# Substitutions in an antibody Fv against ribosomal protein L7/L12

The target is 50S ribosomal protein L7/L12 from Thermomonosporaceae.

Target sequence: MWKKKPSQGMPPGPHLVPATTHTAVLRLLHDRKVIHAIKRVREDTGLGLKEAKDYVEGVRDGRIQGPGPAAPAGMTLSDRVRAFKAAEDFESAIAAVRAETGMTRSEAMRFIDALE

Starting Fv, numbered sequentially along each chain: VH: DVQLQESGPSLVKPSQTLSLTCSVTGDTSKVIVWSWIRKFPGNRLEYMGYVYDDEFINYNPSLKSRISITRDTSKNQYYLDLNSVTTEDTATYYCANGRLDYWGQGTLVTVSA VL: DIVLTQSPATLSVTPGNSVSLSCRASQSVSNDLHWYQQKSHESPRLLIKFASSLQSGIPSRFSGSGSGTDFTLSINSVETEDFGMYFCQQDYSDLRTFGGGTKLEIK

This is the structural model for those sequences.
């Protein structure tokens, strides 16, 4: 009787953490609220406990610098951007580009527009 | 855990091309945009430009006619070519990633007759 | 070009005291303002990103504030290792620019 399905509205590929969630995680970690940060990731993305904890720890440890996949993966920056574009989440695409590359907002927007 | 190191000549004559190499070692996945910055005598820093790939490049407009930034990802090397140098191009040259949180040690280049 | 004006040019301080360094932009840069430290014979080191976010590994005695055109780097209880040059840098515009720097020196 169990229905196995992916989360509704998920972008293609691995679960992606949007920019608003990433910013909230940074704020909560600054306030030393690790458990609240994990809870926020789970609430916003539907990720399981292990994956949400791994994401928060990655942000804390500096391995994860912007929105994107919850787990490290073979996803390139372009793959993440395409996923956010398909979800029409352009602010997360901009934030992902800026976090990984150091591009300005204007440069990031042009990068995203040029990507097929 | 990534290291950037500039190399190239320390002395270049006016009107020649200044050519520098940045070599990246360690965790090279942390550098996907490659920037060049220079520091003039008197502590003025100038951002020169970056390259992401052959089709996405950004140069400082004041240098746009003279500058070329290129890469060879198979060697983890990135290059600066600055044409038609004058003594005003004397500076310490740094390579860095796009976020400007990883920098090379810098190399002083003097332009003198 | 967005001009960043840093003041004072030189700031003399006794270790243990606190200081504030100013960076003023010729037009709004939102929070796209970053702070670097450069000691003699070293490369610049990122301290603060996006006006107020402390870079990983930087001591908590460093803090940043401001938005728009007026920005401040504060160092609480200056230590001997903190002496050197401090630069602000903006990437609001596609042409990144740096301030002229503040030299922090021992009084």
């Amino acid at each position: 009787m169990w229905k196995k399905k992916p989360s509704q509205g998920m972008p293609p590929g691995p679960h992606l953490v949007p920019a608003t969630t990433h910013t909230a995680v940074l704020r909560l970690l600054h306030d030393r609220k690790v458990i609240h940060a994990i809870k926020r990731v789970r609430e916003d993305t539907g990720l399981g406990l292990k994956e949400a904890k791994d994401y928060v720890e990655g942000v804390r440890d500096g391995r994860i610098q912007g929105p994107g996949p919850a787990a490290p993966a073979g996803m390139t920056l372009s793959d993440r951007v395409r996923a956010f574009k398909a979800a029409e989440d352009f602010e997360s695409a901009i934030a992902a580009v800026r976090a990984e590359t150091g591009m300005t907002r204007s440069e990031a927007m042009r990068f995203i527009d040029a990507l097929e | 855990d990534v290291q950037l190191q500039e190399s190239g000549p320390s002395l270049v004559k006016p009107s020649q091309t200044l050519s520098l190499t940045c070599s990246v070692t360690g965790d090279t996945s942390k550098v996907i945009v490659w920037s060049w910055i220079r520091k003039f005598p008197g502590n003025r820093l100038e951002y020169m430009g970056y390259v992401y790939d052959d089709e996405f490049i950004n140069y400082n407009p004041s240098l746009k006619s003279r500058i070329s930034i290129t890469r060879d990802t198979s060697k983890n090397q990135y290059y600066l070519d600055l044409n038609s140098v004058t003594t005003e191009d004397t500076a310490t040259y740094y390579c860095a990633n796009g976020r400007l949180d990883y920098w090379g040690q810098g190399t002083l280049v003097t332009v003198s007759a | 070009d967005i001009v960043l004006t840093q003041s004072p040019a030189t700031l003399s301080v006794t270790p243990g005291n606190s200081v504030s360094l100013s960076c003023r932009a010729s037009q709004s840069v939102s929070n796209d303002l970053h702070w670097y430290q450069q000691k003699s014979h070293e490369s610049p080191r990122l301290l603060i990103k996006f006006a107020s976010s402390l870079q990983s590994g930087i001591p908590s005695r460093f803090s940043g504030s401001g938005s728009g055109t007026d920005f401040t780097l504060s160092i609480n209880s200056v230590e001997t290792e903190d002496f050197g040059m401090y630069f602000c840098q903006q990437d609001y515009s596609d042409l990144r620019t740096f301030g002229g720097g503040t030299k922090l020196e021992i009084k």

All structures and binding outcomes here come from a prediction model, not from measurement.

## Design 1: VH Y50H

VH Y50H appears to impair predicted binding severely. In the starting Fv, our initial template, this CDR-H2 tyrosine lies against target E107 and hydrogen-bonds to it. With histidine, the model cannot place the Fv reliably. Histidine can also donate a hydrogen bond, but it is shorter and may not reach the glutamate. The template keeps Y50.

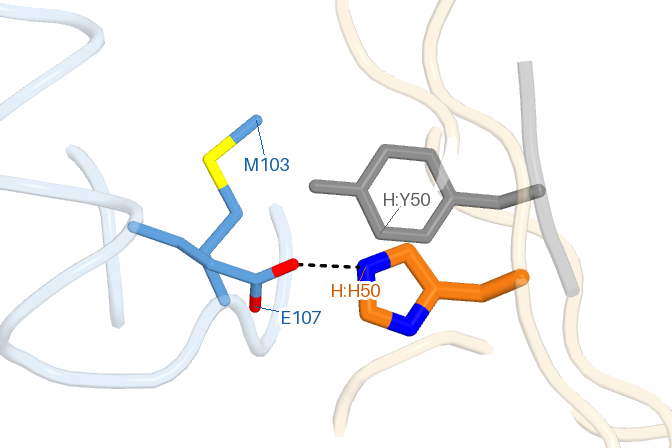
VH Y50H beside target M103 and E107, with the old side chain in gray, the new one in orange and target residues in blue. Throughout, dashed lines are the polar contacts of just the one model drawn; only those that persist from model to model count as bonds in the text.

## Design 2: VH R99F

Set against the template, VH R99F is predicted to do far worse. The CDR-H3 arginine donates a hydrogen bond to the backbone of target E100. Phenylalanine has no side-chain donor and puts a rigid ring where a flexible chain was. Either could matter, but the modelled complex is too uncertain to say which. The template is unchanged.

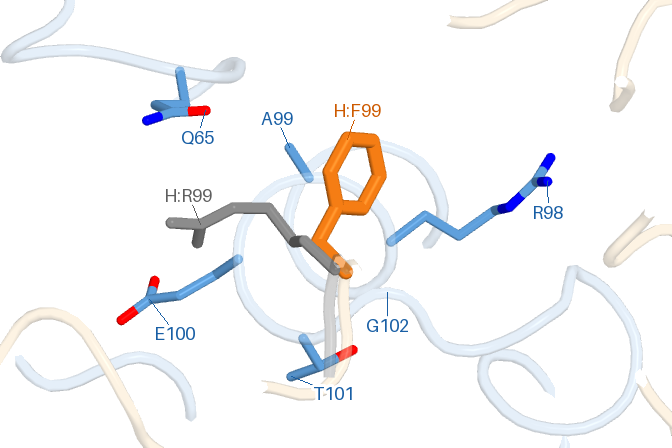
VH R99F laid onto the template's pose, near target Q65 and R98 through G102.

## Design 3: VH G98Y + VL D32E

Introduce VH G98Y + VL D32E and you get a steep decline in predicted binding. VH G98, in CDR-H3, just brushes target T101 and G102, while VL D32, in CDR-L1, forms a salt bridge with target R98. No dependable arrangement emerges for the variant. Tyrosine may crowd the space glycine leaves open, or the longer glutamate may misplace its charge. The two cannot be separated, and neither is kept.

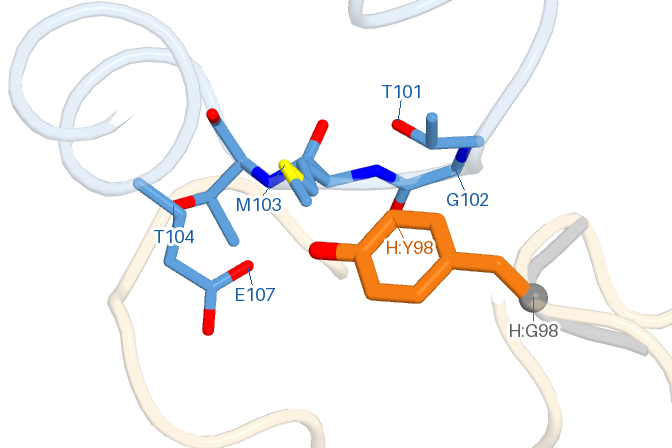
VH G98Y laid onto the template's pose, near target T101 through T104 and E107.

## Design 4: VL Y92F

The Fv with VL Y92F is a weaker predicted binder than the template. This CDR-L3 tyrosine only grazes target T104, yet removing its hydroxyl leaves the model unsure how the Fv docks. So slight a contact does not explain the loss. Y92 stays.

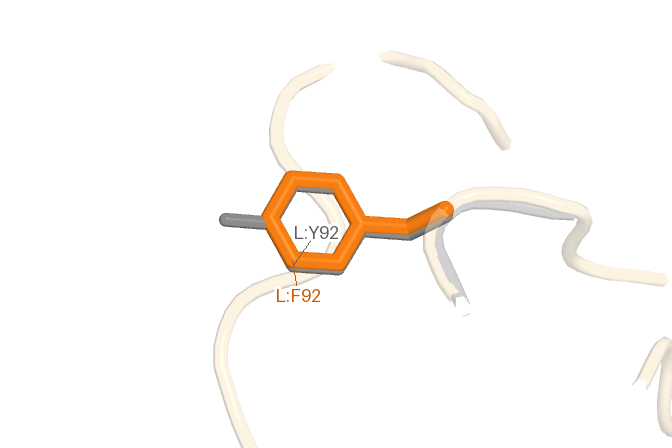
VL Y92F laid onto the template's pose, with no target residue close enough to draw.

## Design 5: VH E55R

VH E55R appears to improve predicted binding. The original CDR-H2 glutamate has no consistent contact with the target. Arginine makes glancing contact with target A114, while neighboring VH F56 loses its packing against target M103. These shifts hardly account for the gain, though reversing the charge may suit a target surface that includes the acidic E107. This design becomes the template.

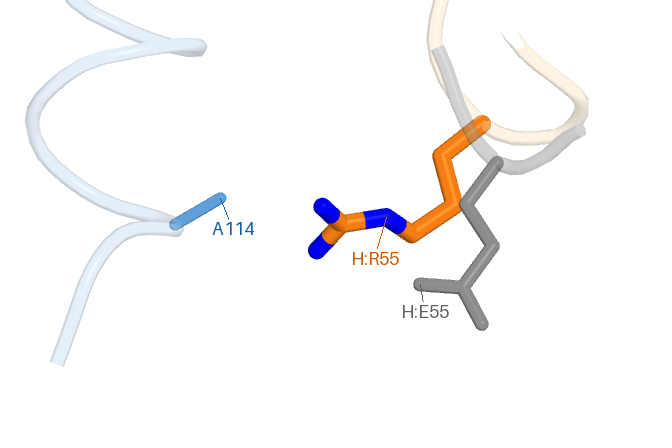
VH E55R beside target A114.

## Design 6: VH I32E + VH F56V

Against the new template, VH I32E + VH F56V is predicted to fall far short. VH I32, in CDR-H1, rests against target E100 and T101, and VH F56 against target F111. The variant has no trustworthy docked structure. Glutamate would bring a negative charge up to target E100, and valine would give up an aromatic contact. Both are plausible costs, and the pair is dropped.

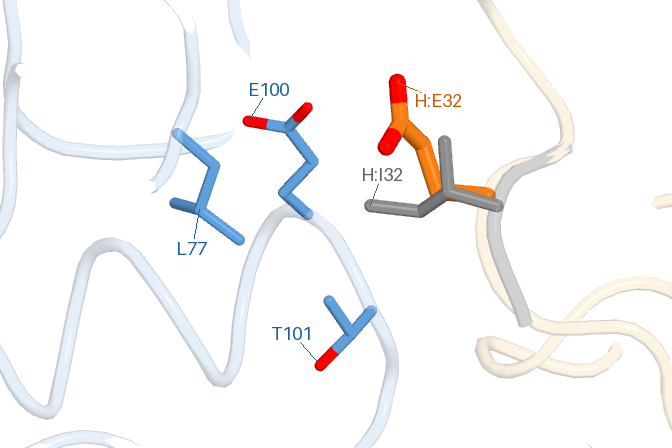
VH I32E near target L77, E100 and T101.

## Design 7: VH I32T

Make VH I32T on its own and predicted binding declines. Isoleucine sits snugly against target E100 and T101, whereas threonine only skims them. Threonine is also branched, but smaller and more polar. Together with the glutamate design, this suggests that the position needs nonpolar bulk, even though the target residues it meets are polar. I32 remains.

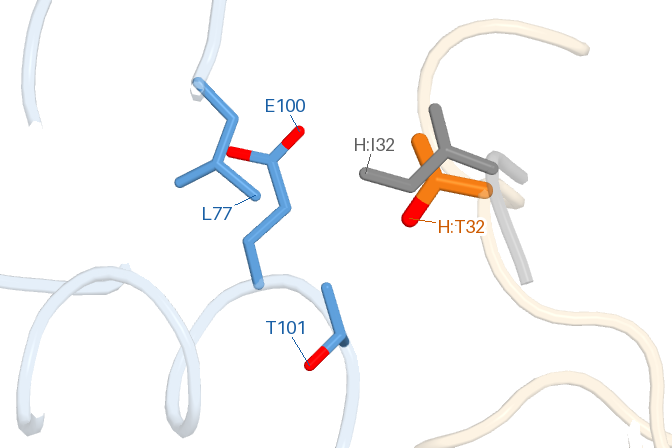
VH I32T near target L77, E100 and T101.

## Design 8: VH F56W + VH R99Y

The Fv with VH F56W + VH R99Y is a much weaker predicted binder. In the template, VH F56 leans on target F111, and VH R99 lies along target A99 and E100, hydrogen-bonding to the E100 backbone. The model finds no convincing placement for the variant. A ring at VH 99 has already fared badly, so this result says little about tryptophan at VH 56. Neither is carried forward.

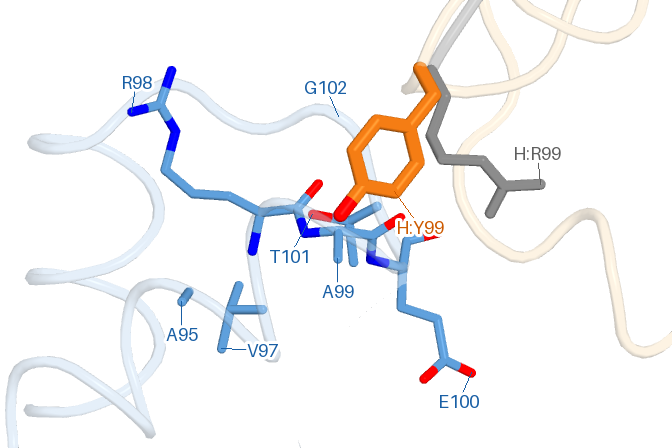
VH R99Y laid onto the template's pose, near target A95 and V97 through G102.

## Design 9: VH R99H

VH R99H appears to weaken predicted binding sharply. Arginine's contacts with target A99 and E100 give way to an unreliable model of the complex. Histidine is polar and can donate a hydrogen bond, yet it fares like the designs with phenylalanine and tyrosine here. The shared problem may be a rigid ring close to the target backbone. The template stands.

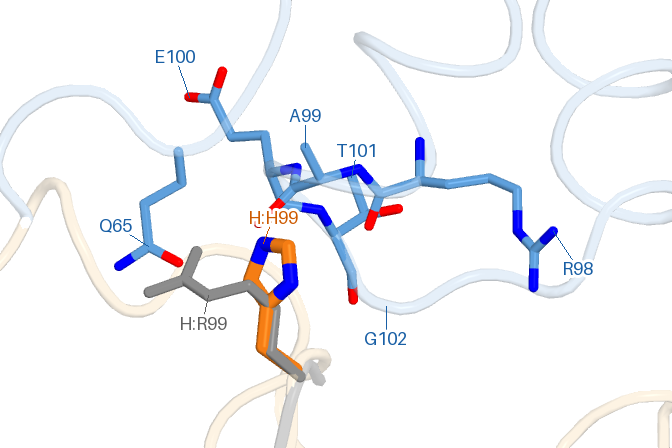
VH R99H laid onto the template's pose, near target Q65 and R98 through G102.

## Design 10: VL D91T

Compared with the template, VL D91T is predicted to come out ahead. The CDR-L3 aspartate forms a salt bridge with target R98. Threonine replaces it with hydrogen bonding to the same arginine, including through the backbone, and VL F50 now settles against that residue too. VL D32 already supplies a counter-charge, so a neutral polar neighbor may let the arginine seat better than another acid does. This design is the new template.

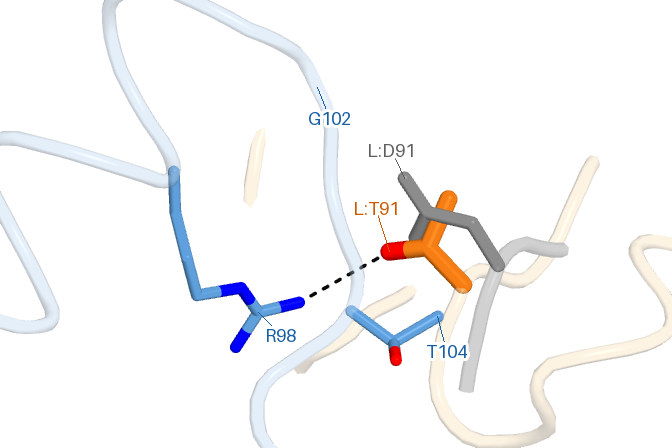
VL D91T beside target R98, G102 and T104.

## Design 11: VH R99S + VH D101L

Introduce VH R99S + VH D101L and predicted binding improves. At VH 99, serine gives up arginine's packing and its hydrogen bond to the target E100 backbone, making only light contact with target A99, T101 and G102. At VH 101, also in CDR-H3, leucine grazes target Q65 just as aspartate did.

More happens elsewhere. VH R55 gains a backbone hydrogen bond with target R110, VH F56 regains target M103, and VL F62 gains a backbone hydrogen bond with target H30. VL D94 loses its salt bridge to target R110. The Fv may be settling differently around a less charged CDR-H3, but neither substitution can take the credit alone. Both enter the template.

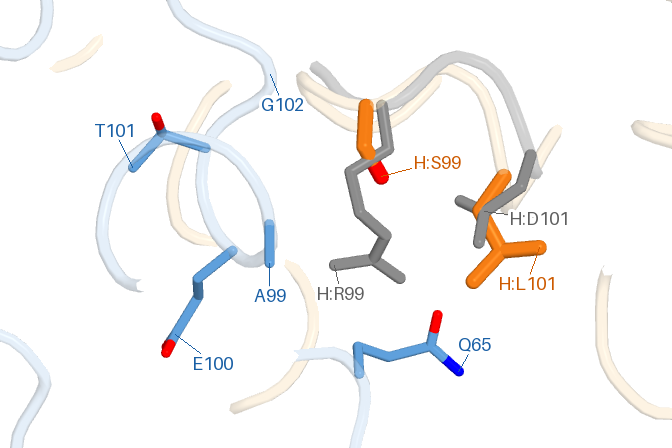
VH R99S + VH D101L near target Q65 and A99 through G102.

## Design 12: VL N31T

The Fv with VL N31T is predicted to bind about as well as the template. Neither asparagine nor threonine makes lasting contact with the target from this CDR-L1 position, which probably explains why exchanging one small polar residue for another matters little. The template keeps N31.

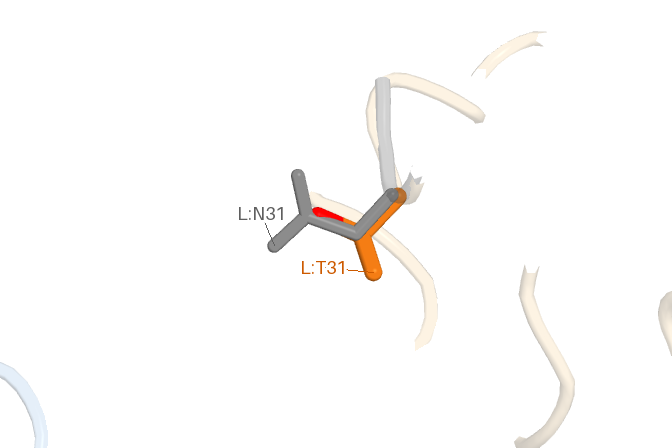
VL N31T, with no target residue close enough to draw.

## Design 13: VL D32F

VL D32F appears to impair predicted binding heavily. Phenylalanine cannot reproduce aspartate's salt bridge with target R98, and the docking becomes uncertain. With VL 91 now neutral, this arginine probably depends on D32 for its counter-charge. The earlier glutamate design kept the charge and also fared badly, so length may matter too, though VH G98Y clouds that comparison. D32 stays.

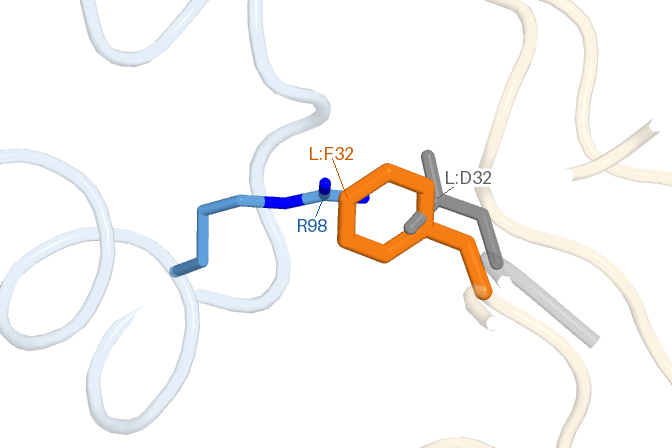
VL D32F beside target R98.

## Design 14: VH S99G + VL S93N

Set against the template, VH S99G + VL S93N is predicted to underperform. Glycine at VH 99 still brushes target T101 and G102 but no longer A99. Asparagine at VL 93, in CDR-L3, skims target T104 as serine did.

Elsewhere, hydrogen bonds disappear between VL K49 and target Q65, VL F62 and target H30, and VL D94 and target T104, while VL S56 gains one to the backbone of target R60. Glycine may loosen CDR-H3, or asparagine may disturb CDR-L3. The contacts do not settle which, and both serines remain.

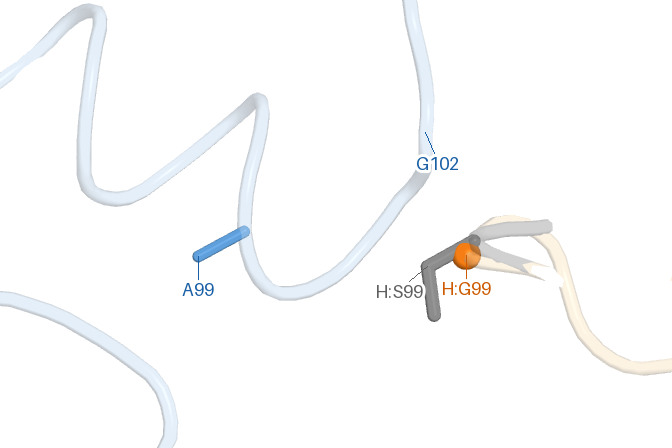
VH S99G near target A99 and G102.

## Design 15: VH Y50S

Introduce VH Y50S and you get a decline in predicted binding. Tyrosine both covers target E107 and hydrogen-bonds to it, whereas serine has no stable target contact. VH R55 and VH F56 lose their hold on target R110, and VL K49 loses target Q65, although VL S56 gains a hydrogen bond to the target R60 backbone. A hydroxyl seems insufficient without the ring that carries it out to the glutamate. Y50 is retained.

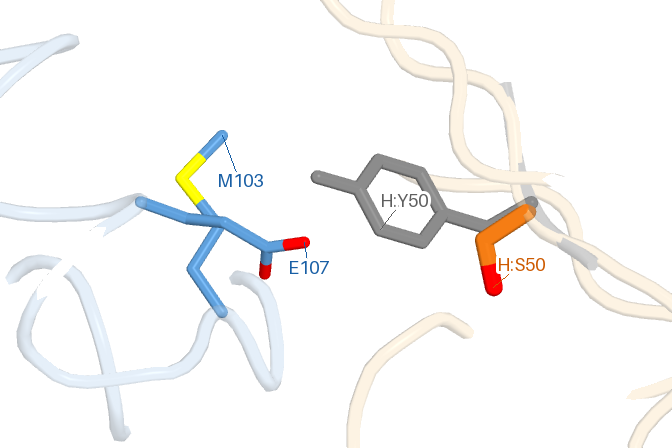
VH Y50S near target M103 and E107.

## Design 16: VL D94G

The Fv with VL D94G is a far weaker predicted binder. This CDR-L3 aspartate hydrogen-bonds to target T104 and presses against target E107, despite their like charges. Glycine hardly reaches either. The backbone hydrogen bonds from VH R55 to target R110 and VL F62 to target H30 also vanish, while VL S56 again picks up the target R60 backbone. Aspartate's contacts, and perhaps its support of the loop's shape, seem to outweigh any repulsion. D94 stays.

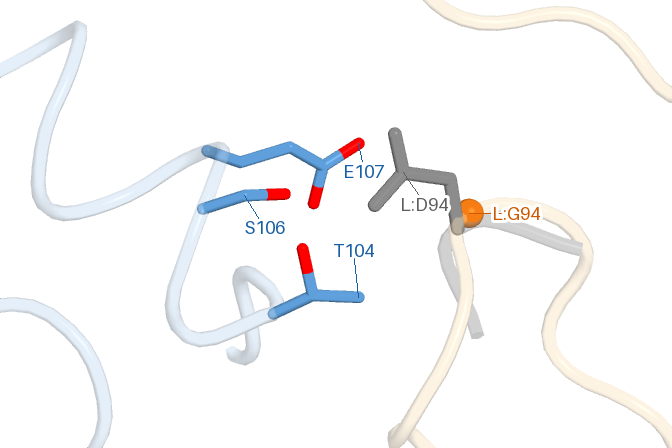
VL D94G near target T104, S106 and E107.

## Design 17: VH Y50R

VH Y50R appears to reduce predicted binding drastically. In place of tyrosine's packing and hydrogen bond with target E107, arginine could in principle offer a salt bridge, but the model yields no reliable complex. VL R96 already pairs with that glutamate, so another positive charge may be unwelcome. Histidine, serine and arginine all fall short, suggesting that tyrosine's particular shape and reach matter. The template is unchanged.

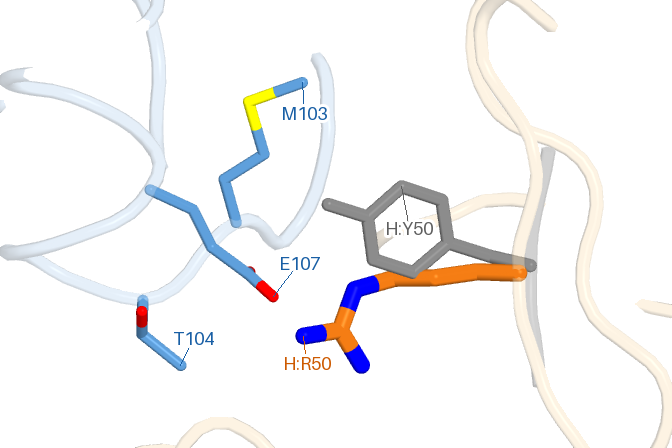
VH Y50R laid onto the template's pose, near target M103, T104 and E107.

## The final design

The best Fv is design 11, which carries VH E55R + VH R99S + VH D101L + VL D91T. It is predicted to bind far better than the starting Fv, with a confidently modelled interface.

Final sequence: VH: DVQLQESGPSLVKPSQTLSLTCSVTGDTSKVIVWSWIRKFPGNRLEYMGYVYDDRFINYNPSLKSRISITRDTSKNQYYLDLNSVTTEDTATYYCANGSLLYWGQGTLVTVSA VL: DIVLTQSPATLSVTPGNSVSLSCRASQSVSNDLHWYQQKSHESPRLLIKFASSLQSGIPSRFSGSGSGTDFTLSINSVETEDFGMYFCQQTYSDLRTFGGGTKLEIK

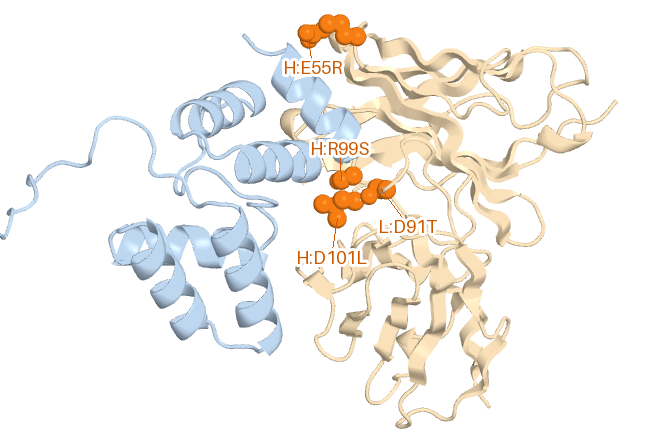
The whole final complex, with the target in pale blue, the Fv in pale orange and side chains that differ from the start as orange spheres.

## What this target wants from a binder

The predictions favor a binder that grips two target helices and the G102–T104 loop between them. On one helix, target E107 is best served by tyrosine at VH 50, a hydrogen bond from VH N58 and a salt bridge from VL R96, which also bonds to the target G102 backbone. Aspartate at VL 94 holds target T104. VH Y52 and VH F56 provide aromatic cover for target F111, with F56 extending to M103, R110 and A114. Arginine is favored over glutamate at VH 55.

On the other helix, target R98 favors aspartate at VL 32, neutral threonine at VL 91 and the ring of VL F50. Target E100 and T101 suit nonpolar isoleucine at VH 32, with VH V33 also resting on T101. In CDR-H3, serine at VH 99 and leucine at VH 101 are favored as a pair. Farther out, VL K49 and Q55 hydrogen-bond to target Q65, and VL L54 and F62 meet target H30, though none of these was varied.

The predictions argue against rings at VH 99, smaller polar or acidic residues at VH 32, replacing the tyrosines at VH 50 and VL 92, and stripping the aspartates from VL 32 or VL 94. Charge alone is a poor guide: the favored design gives up a salt bridge at VL 91 and keeps an acid beside target E107.